Antibody variants against the ribonuclease P protein

A tyrosine on a helix of the ribonuclease P protein component from Bacillota marks the site studied here. Hydrophobic residues from nearby strands join it to form a patch, bordered by lysines and an arginine. The binder is an antibody Fv with a heavy chain (HC) and a light chain (LC).

Target sequence: MQFKNGIGLKKNQDFKNVYSKGKSHANRLLVIYVLKNKLATNRVGFSVSKKVGNSVVRNRVRRLMRESFRLNCCNICSGYDIIFISRVAAKDADYASIEKAMKSLFKKAAIEIGRSKSDAKPSKQAAH

Starting antibody: VH: QVQLVQSGAEVKKPGASVKVSCKASGYDIDEGTINWMRQAPGQGLEWMGWIMVLVEFTTYADKFQGRVTFTLDTSISTAYMELSRLRSDDTAVYYCARILFVHKYFDYWGQGTLVTVSS VL: DVVMTQSPLSLPVTLGQPASISCRSSQSLLDDDGDNLLHWYLQKPGQSPQLLIYLASNRFSGVPDRFSGSGSGTDFTLKISRVEAEDVGVYYCMQNAAAPITFGQGTKLEIK

The two are predicted to dock like this:
């Protein structure tokens, strides 16, 4: 799958490196691992717990994570190797729930492009 | 309270296999990795590898690749380490220890399992 | 592999006196957030290792304040301000900055 700001993680060694060296954050549905790379692009991988269900259920959850990343990856900084892992609670999650959980992890991992956590006042020059 | 409780001591002959269990209680075993270390008599600690419990992703230290296997039975919150083709220099105390997702250190260790390999 | 070198390997100390243990790594243990991925463990006689200090300088819960850790990059120190009888055992530094995880050789602290 081609992403605007990245490609898929492919090698088992890359997964090992990210799990070993990366920083992780979690919420009820997902776990993220993030490791800075020396590339101009992001690389992303998706893992699904066997406890989520059979192959059909796991493939559905993987597709939801992949689609969520595809639609939101333009909002994150380049230069990271990223792994998302689905937790057991994700087995019945819809796209909106997965997307919300993933975007929350972008914030926790501090990889969002140019976003401030402050409640900044609207600019006087805001389009009226 | 978090605990990791390991199976009892074992005596094996060269060429055999051993399977050591590590039962977790007081936390959800899916919340990180289970790591395996060993300590030969009078020696230091040696890392053997880990299993990422949630997705059963394994990493083995090169020295043990091909001889060690990590498995899980999450229905009873238990991790297993199996070491095959045992040699006398595999005599050691074997430990499990956890690392939570947000940590990079072992906060709780099992009590250790002595495996003696004698010809 | 990252080599972890401790000194001294044997440390006899008089009760109530300070003790200091050095740990050096073959490469920097700093991560991109400025954390040193270096941890200290104590293995008391007949026991499994227990965590003392994580991320170079943070005391783990329940660890007495006579234990302190310092250092950055490749050079780290564990200090005990006043050695007590319960401090006897083998001290290990451990790095989790790179796979494989590696330990120092251990420092055996004994009371003279």
């Amino acid at each position: 799958m081609q992403f605007k700001n990245g490609i898929g993680l492919k090698k088992n060694q890359d997964f090992k490196n990210v799990y070993s060296k990366g920083k992780s954050h979690a919420n009820r549905l997902l776990v993220i691992y993030v490791l800075k790379n020396k590339l101009a692009t992001n690389r992303v991988g998706f893992s699904v717990s066997k406890k989520v269900g059979n192959s059909v259920v796991r493939n559905r959850v993987r597709r939801l994570m992949r689609e969520s990343f595809r639609l939101n990856c333009c909002n994150i900084c380049s230069g990271y190797d990223i792994i998302f892992i689905s937790r057991v609670a994700a087995k019945d999650a819809d796209y909106a729930s997965i997307e919300k959980a993933m975007k929350s992890l972008f914030k926790k991992a501090a990889i969002e492009i140019g976003r401030s956590k402050s409640d900044a006042k609207p600019s006087k020059q805001a389009a009226h | 309270q978090v605990q990791l409780v390991q199976s009892g001591a074992e005596v094996k002959k060269p060429g055999a296999s051993v399977k050591v269990s590590c039962k977790a209680s007081g936390y959800d075993i899916d919340e990180g990795t289970i790591n395996w270390m060993r300590q030969a008599p009078g020696q230091g600690l040696e890392w053997m590898g880990w299993i990422m419990v949630l997705v059963e992703f394994t990493t083995y230290a090169d020295k043990f690749q091909g001889r060690v296997t990590f498995t899980l039975d999450t229905s009873i919150s238990t991790a297993y380490m199996e070491l095959s083709r045992l040699r006398s220099d595999d005599t050691a105390v074997y430990y499990c220890a956890r690392i939570l997702f947000v940590h990079k250190y072992f906060d709780y260790w099992g009590q250790g399992t002595l495996v003696t390999v004698s010809s | 592999d990252v080599v972890m070198t401790q000194s001294p390997l044997s440390l006899p100390v008089t009760l109530g006196q300070p003790a200091s243990i050095s740990c050096r790594s073959s490469q920097s243990l700093l991560d991109d957030d400025g954390d040193n991925l270096l941890h200290w463990y104590l293995q008391k006689p007949g026991q499994s290792p227990q965590l003392l200090i994580y991320l170079a300088s943070n005391r783990f819960s329940g660890v007495p304040d006579r234990f302190s850790g310092s250092g950055s990059g490749t050079d780290f120190t564990l200090k005990i301000s006043r050695v007590e009888a319960e401090d006897v055992g083998v001290y290990y530094c451990m790095q989790n900055a790179a796979a494989p995880i590696t330990f120092g050789q251990g420092t055996k602290l004994e009371i003279k």

Every effect described here rests on how a structure prediction model rates the interface, so structures and outcomes alike are computed rather than measured. Antibody residues carry HC or LC and are numbered sequentially along each chain, not by an antibody numbering scheme. Each step mutates the reference, meaning the best design so far, and is compared with it. The starting antibody is the first reference.

1. HC L54, in CDR-H2, rests against target S49, I85 and R87 and has a backbone hydrogen bond to S49. What does HC L54→F do? Predicted affinity decreases sharply. The antibody can no longer be placed reliably on the target, so there are no new contacts to read. A rigid aromatic ring may be a poor fit for a space that suits the smaller, branched leucine. The reference stays as it is.

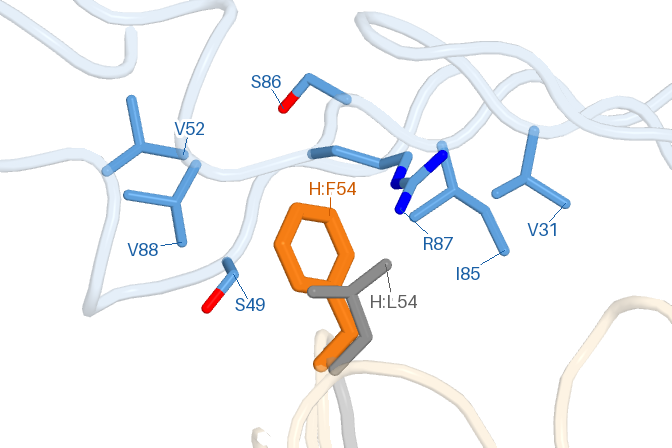
HC L54→F near target S49, I85 and R87, with the old side chain in gray, the new one in orange and target residues in blue. Only one of the repeated predictions is pictured each time, with dashes for its possible hydrogen bonds; a bond that most other predictions lack is treated as absent in the text.

2. Next door, HC V55 only grazes target Y19, S47, V48, S49 and I85. How does HC V55→I fare? Predicted affinity increases. Isoleucine settles against target Y19, S47, S49 and I85, although HC F57 loses touch with target N12. The added methylene probably fills a gap over the hydrophobic patch while preserving valine's branched shape. HC I55 is carried forward in the new reference.

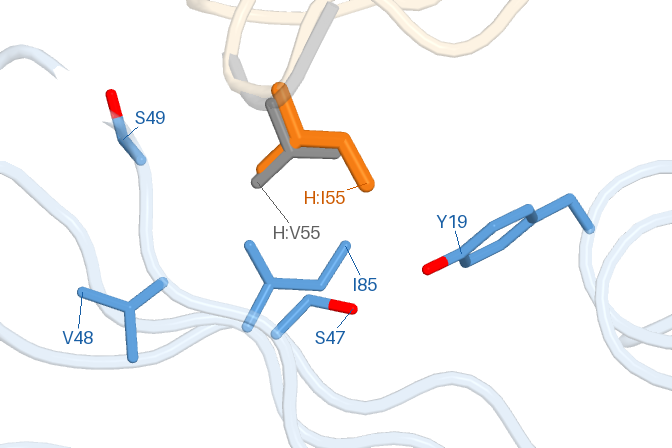
HC V55→I among target Y19, S47, V48, S49 and I85.

3. HC F57 lies against target K16 and Y19, and HC T59 brushes that same lysine. In CDR-H3, HC F101 covers target V31 and Y33 and has a backbone hydrogen bond to target S24. What follows from HC F57→H/T59→H/F101→Y? There is a large decrease in predicted affinity, and the modelled complex is too uncertain to interpret. Both phenylalanines become more polar, which may suit their hydrophobic surroundings poorly, but no single mutation can be blamed. None is kept.

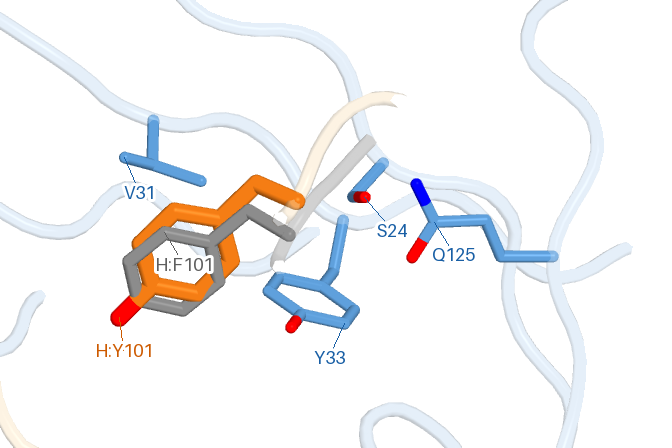
HC F101→Y beside target S24, V31 and Y33.

4. In CDR-L3, LC A97 and LC A99 make only faint contact with target K21 and S20, respectively, while HC F57 leans on target K16 and Y19. What is the effect of HC F57→K/LC A97→G/LC A99→S? Predicted affinity decreases steeply, with no dependable binding arrangement. Replacing a ring with a positive charge beside target K16 is a plausible cause, though the LC mutations could also contribute by altering their loop. The reference stands.

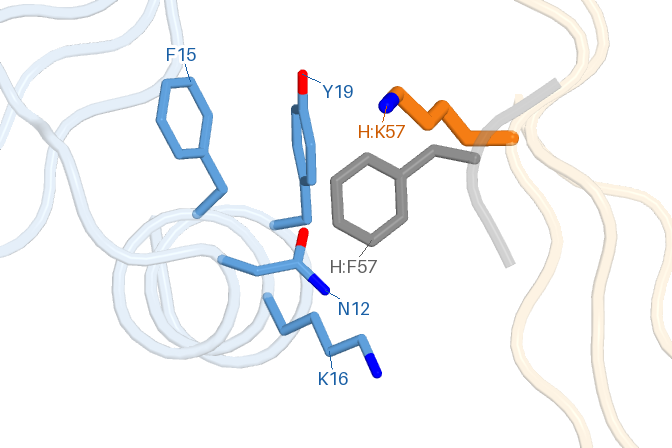
HC F57→K with target N12, F15, K16 and Y19.

5. What happens with HC F57→Q alone, which exchanges the ring against target K16 and Y19 for a neutral amide? Predicted affinity decreases. Glutamine still reaches target Y19 but no longer meets K16. A flexible, polar side chain is probably a poorer partner for the target tyrosine than a broad aromatic ring is. HC F57 is retained.

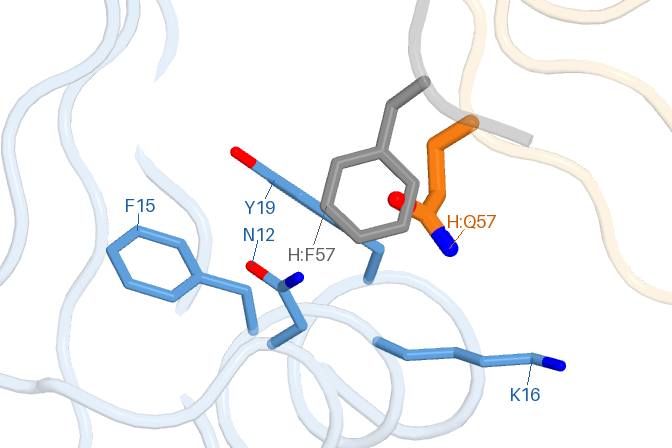
HC F57→Q near target N12, F15, K16 and Y19.

6. HC L54→K puts a long, charged side chain where leucine meets target S49, I85 and R87. How does the design respond? The decrease in predicted affinity is large, and the antibody's position on the target becomes uncertain. Lysine would bring a positive charge close to target R87 and give up leucine's compact hydrophobic shape, either of which could explain the loss. Leucine stays.

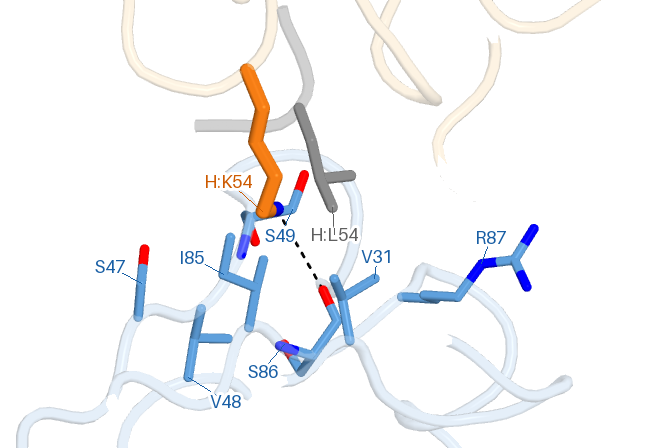
HC L54→K beside target S49, I85 and R87.

7. HC V102, in CDR-H3, makes only glancing contact with target S24, a strand residue. What comes of removing its side chain with HC V102→G? Predicted affinity increases greatly. Glycine hydrogen-bonds to target S24, including a direct link from backbone to backbone. HC F101 gives up its own bond to that serine and gains contact with target A26. Farther away, LC Y54 bonds to the backbone of target K124, and LC D33 sits less closely against target K23. The likely explanation is that glycine's small size and flexibility let the loop approach the strand and pair with it. This design becomes the reference.

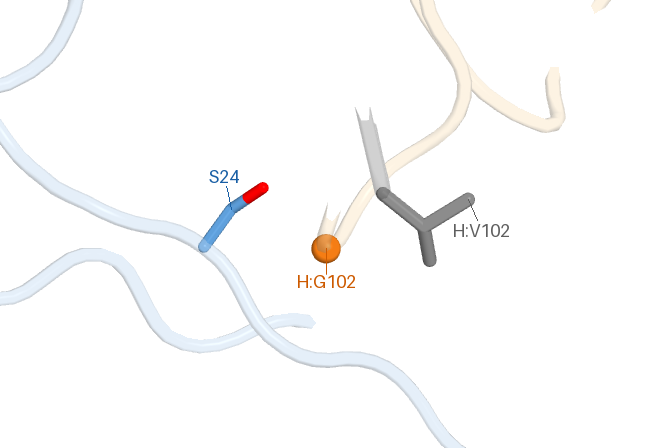
HC V102→G next to target S24.

8. HC G102 now holds target S24 through its backbone. What does HC G102→W bring? Predicted affinity decreases sharply. Tryptophan makes contact with target A26, but the bonds from this position to S24 disappear and the antibody shifts on the target. Other contacts rearrange: HC F101 regains its bond to target S24, for example, and HC D30 forms a salt bridge with target K51. These apparently cannot make up for a side chain that keeps the loop from pairing with the strand. Glycine is kept.

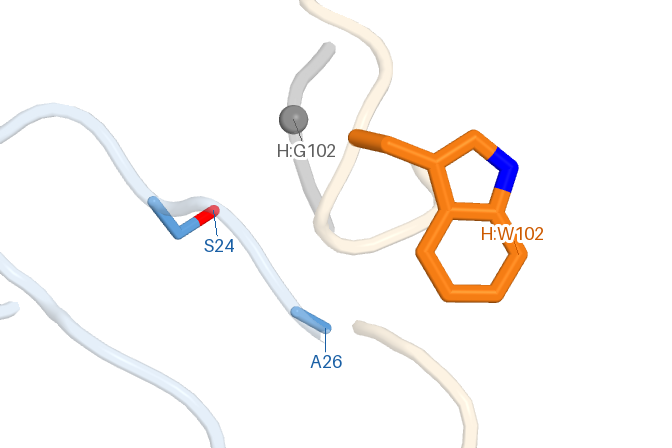
HC G102→W with target S24 and A26.

9. HC E31, in CDR-H1, scarcely reaches target R87. HC M52, in CDR-H2, lies across target Y19, Y33 and I85, and LC L38 has no consistent target contact. How does HC E31→D/HC M52→L/LC L38→V compare? It increases predicted affinity. HC D31 forms a salt bridge with target R87, and neighbouring HC D30 gains one with target K51. HC L52 keeps target Y19 and Y33 but lets go of I85, while LC V38 still makes no steady contact. Better charge pairing along the basic rim is a reasonable explanation, although the mutations are not tested separately. All three enter the reference.

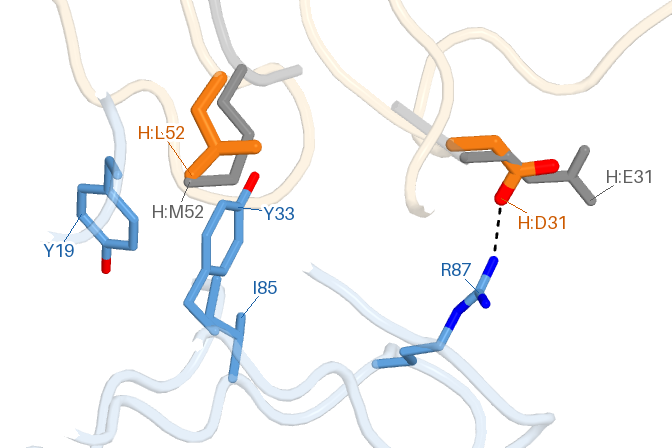
HC E31→D/M52→L with target Y19, Y33, I85 and R87.

10. LC D32, in CDR-L1, sits against target K36. What difference does LC D32→S make? Predicted affinity is about the same. Serine touches the same lysine, and since the aspartate forms no salt bridge there, its charge probably contributes little. The reference keeps LC D32.

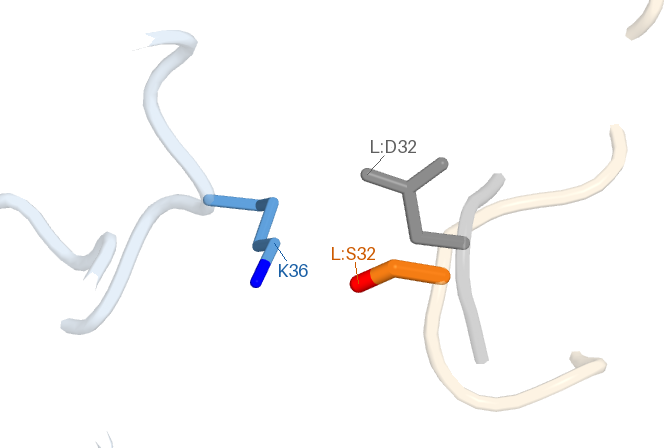
LC D32→S beside target K36.

11. LC N96, in CDR-L3, just brushes target S20. What is the result of LC N96→T? Predicted affinity holds roughly steady. Threonine makes an equally faint contact, suggesting that neither small polar side chain does much at this edge of the site. The mutation is not carried forward.

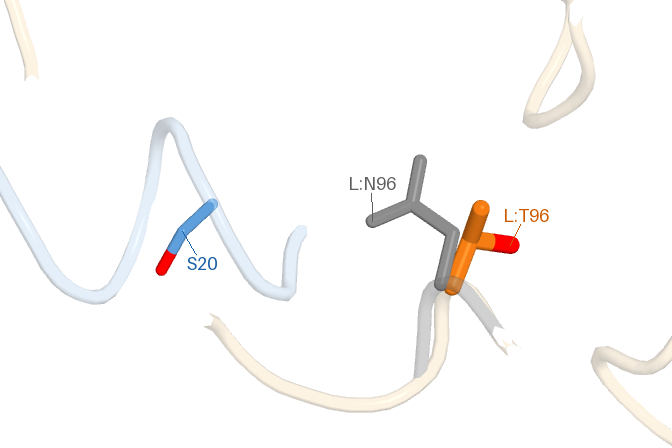
LC N96→T near target S20.

12. HC L52 contacts target Y19 and Y33, HC G102 bonds to target S24, and LC D32 touches target K36. Where does HC L52→M/HC G102→V/LC D32→S leave the design? Predicted affinity decreases by a wide margin. Methionine recovers contact with target I85 and serine keeps target K36, but valine loses the hydrogen bonds to target S24. HC F101 again bonds to that serine and leaves target A26. Valine is the likeliest cause, because step 7 isolates the opposite exchange and step 10 shows the LC mutation to be neutral by itself. A share for methionine cannot be excluded. The reference is unchanged.

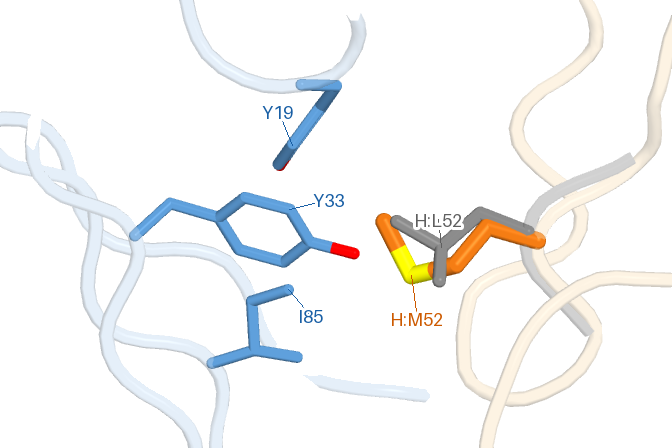
HC L52→M among target Y19, Y33 and I85.

13. LC D31 forms a salt bridge with target K23. How does the design do with LC D31→L? There is little change in predicted affinity. Leucine lies against the lysine without pairing with its charge, and LC D32 loses contact with target K36. LC D33 and LC D35 still offer negative charges to target K23, which may make this particular bridge dispensable. The reference retains aspartate.

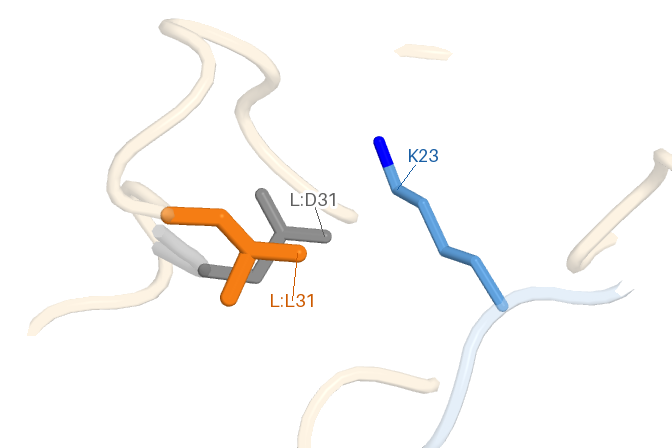
LC D31→L next to target K23.

14. HC L54→Y places a ring with a hydroxyl group where leucine contacts target S49, I85 and R87. What is the outcome? Predicted affinity decreases greatly. Tyrosine keeps those neighbours, extends to target K51, S86 and V88, and hydrogen-bonds to the backbone of the latter two. However, the backbone bond to target S49 is gone, and HC I55 also loses contact with that serine. As may be true of phenylalanine, the ring seems to unseat CDR-H2, so a wider spread of contacts need not mean a better fit. HC L54 remains.

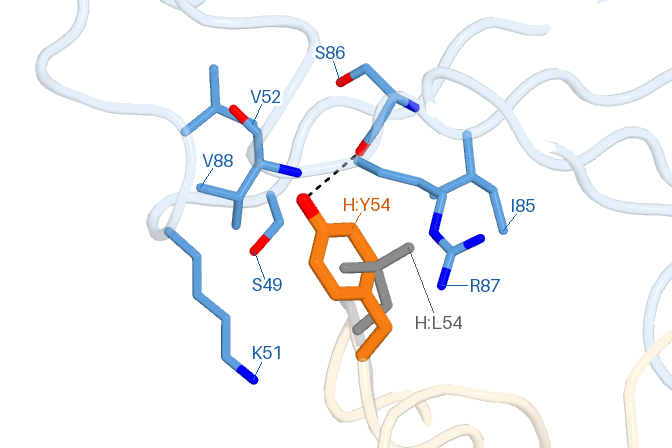
HC L54→Y with target S49, K51, I85, S86, R87 and V88.

15. HC L52 rests on target Y19 and Y33. What does moving its branch point with HC L52→I do? Predicted affinity stays about level. Isoleucine keeps only target Y19. Elsewhere, LC A99 gains contact with target S20, HC K104 loses its bond to that residue's backbone, and LC D32 leaves target K36. The position appears to accept either branched hydrophobic side chain against the central tyrosine. Leucine stays in the reference.

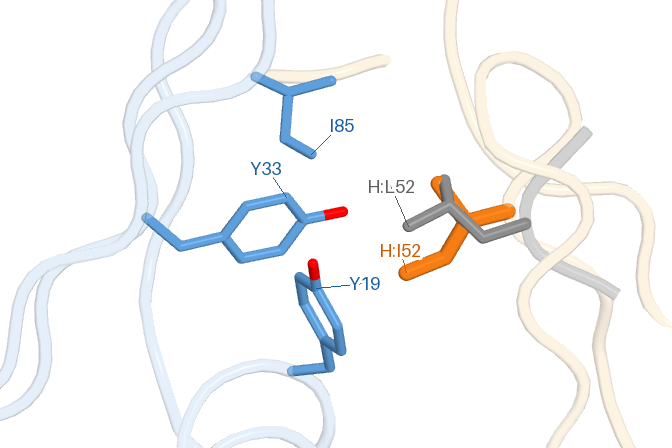
HC L52→I near target Y19, Y33 and I85.

16. HC F57 meets target K16 and Y19, while LC D31 and LC D33 each form a salt bridge with target K23. How does HC F57→Y/LC D31→E/LC D33→L turn out? Predicted affinity is essentially unchanged. HC Y57 stays against target Y19 but not K16, LC E31 preserves its bridge, and LC L33 trades its bridge for contact with target K117. An aromatic ring by the tyrosine and some negative charge around target K23 may be enough, though opposing effects could also cancel. These mutations are not adopted.

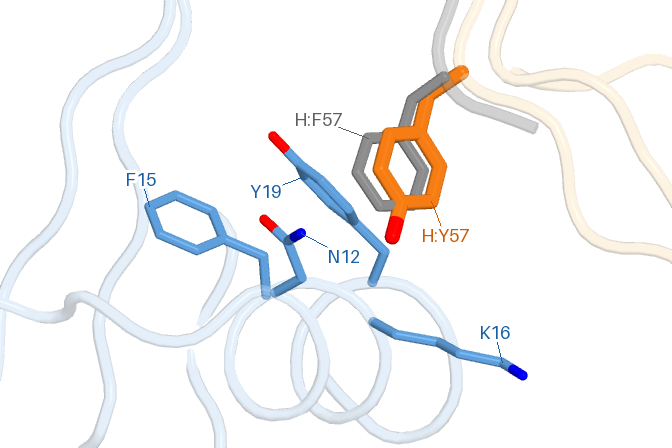
HC F57→Y beside target N12, F15, K16 and Y19.

17. LC A97 only skims target K21. What follows when LC A97→L enlarges it? Predicted affinity hardly moves. Leucine's contact with the lysine is just as marginal, so the added bulk probably lies outside the interface. The reference keeps alanine.

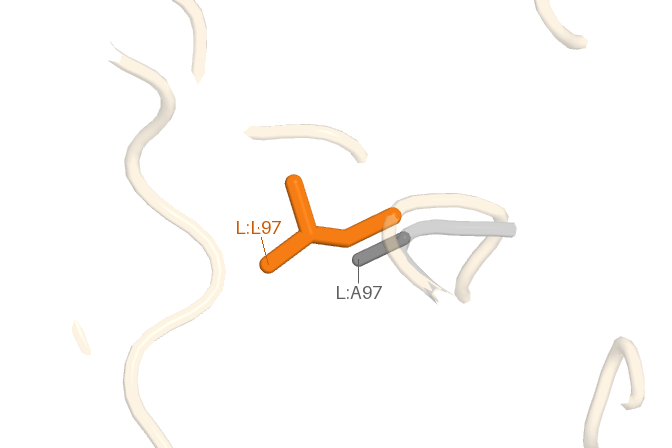
LC A97→L, with no target residue close enough to be drawn.

The best design overall is the reference set in step 9. It differs from the start by HC E31→D/M52→L/V55→I/V102→G and LC L38→V. Its predicted affinity is far higher than that of the starting antibody, and its interface is modelled with confidence.

Its sequence: VH: QVQLVQSGAEVKKPGASVKVSCKASGYDIDDGTINWMRQAPGQGLEWMGWILVLIEFTTYADKFQGRVTFTLDTSISTAYMELSRLRSDDTAVYYCARILFGHKYFDYWGQGTLVTVSS VL: DVVMTQSPLSLPVTLGQPASISCRSSQSLLDDDGDNLVHWYLQKPGQSPQLLIYLASNRFSGVPDRFSGSGSGTDFTLKISRVEAEDVGVYYCMQNAAAPITFGQGTKLEIK

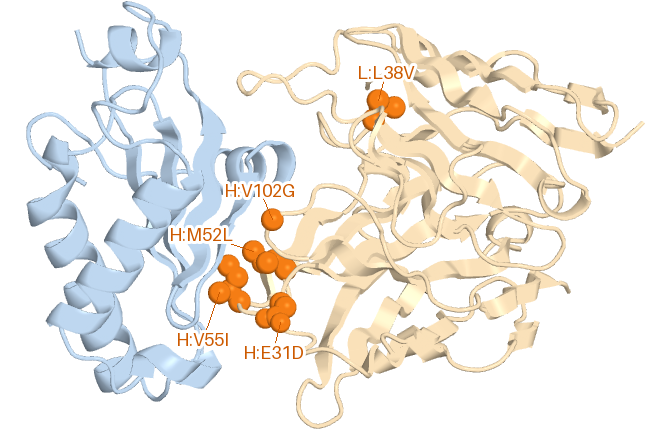
The whole final complex, with the target in pale blue, the antibody in pale orange and the side chains that differ from the start as orange spheres.

The predictions favor a closely fitted hydrophobic core built from the heavy chain. HC W50, L52, I55 and F57 gather around target Y19, while HC F101 covers target A26, V31 and Y33. Isoleucine does better than valine at HC 55, either leucine or isoleucine serves at HC 52, and HC 57 appears to prefer phenylalanine or tyrosine. Two positions are especially selective among the residues tried: HC 54 favors leucine, seated against target S49, I85 and R87, and HC 102 favors glycine, whose backbone pairs with target S24.

Around this core, the favored design meets the basic rim with acidic side chains: HC D30 with target K51, HC D31 with target R87, and the CDR-L1 aspartates with target K23. The light chain is more forgiving, with LC 31, 32, 96 and 97 each accepting a single mutation with little predicted effect. The changes to avoid, by these predictions, are an aromatic ring or a lysine at HC 54, a flexible polar side chain at HC 57, and bulk at HC 102.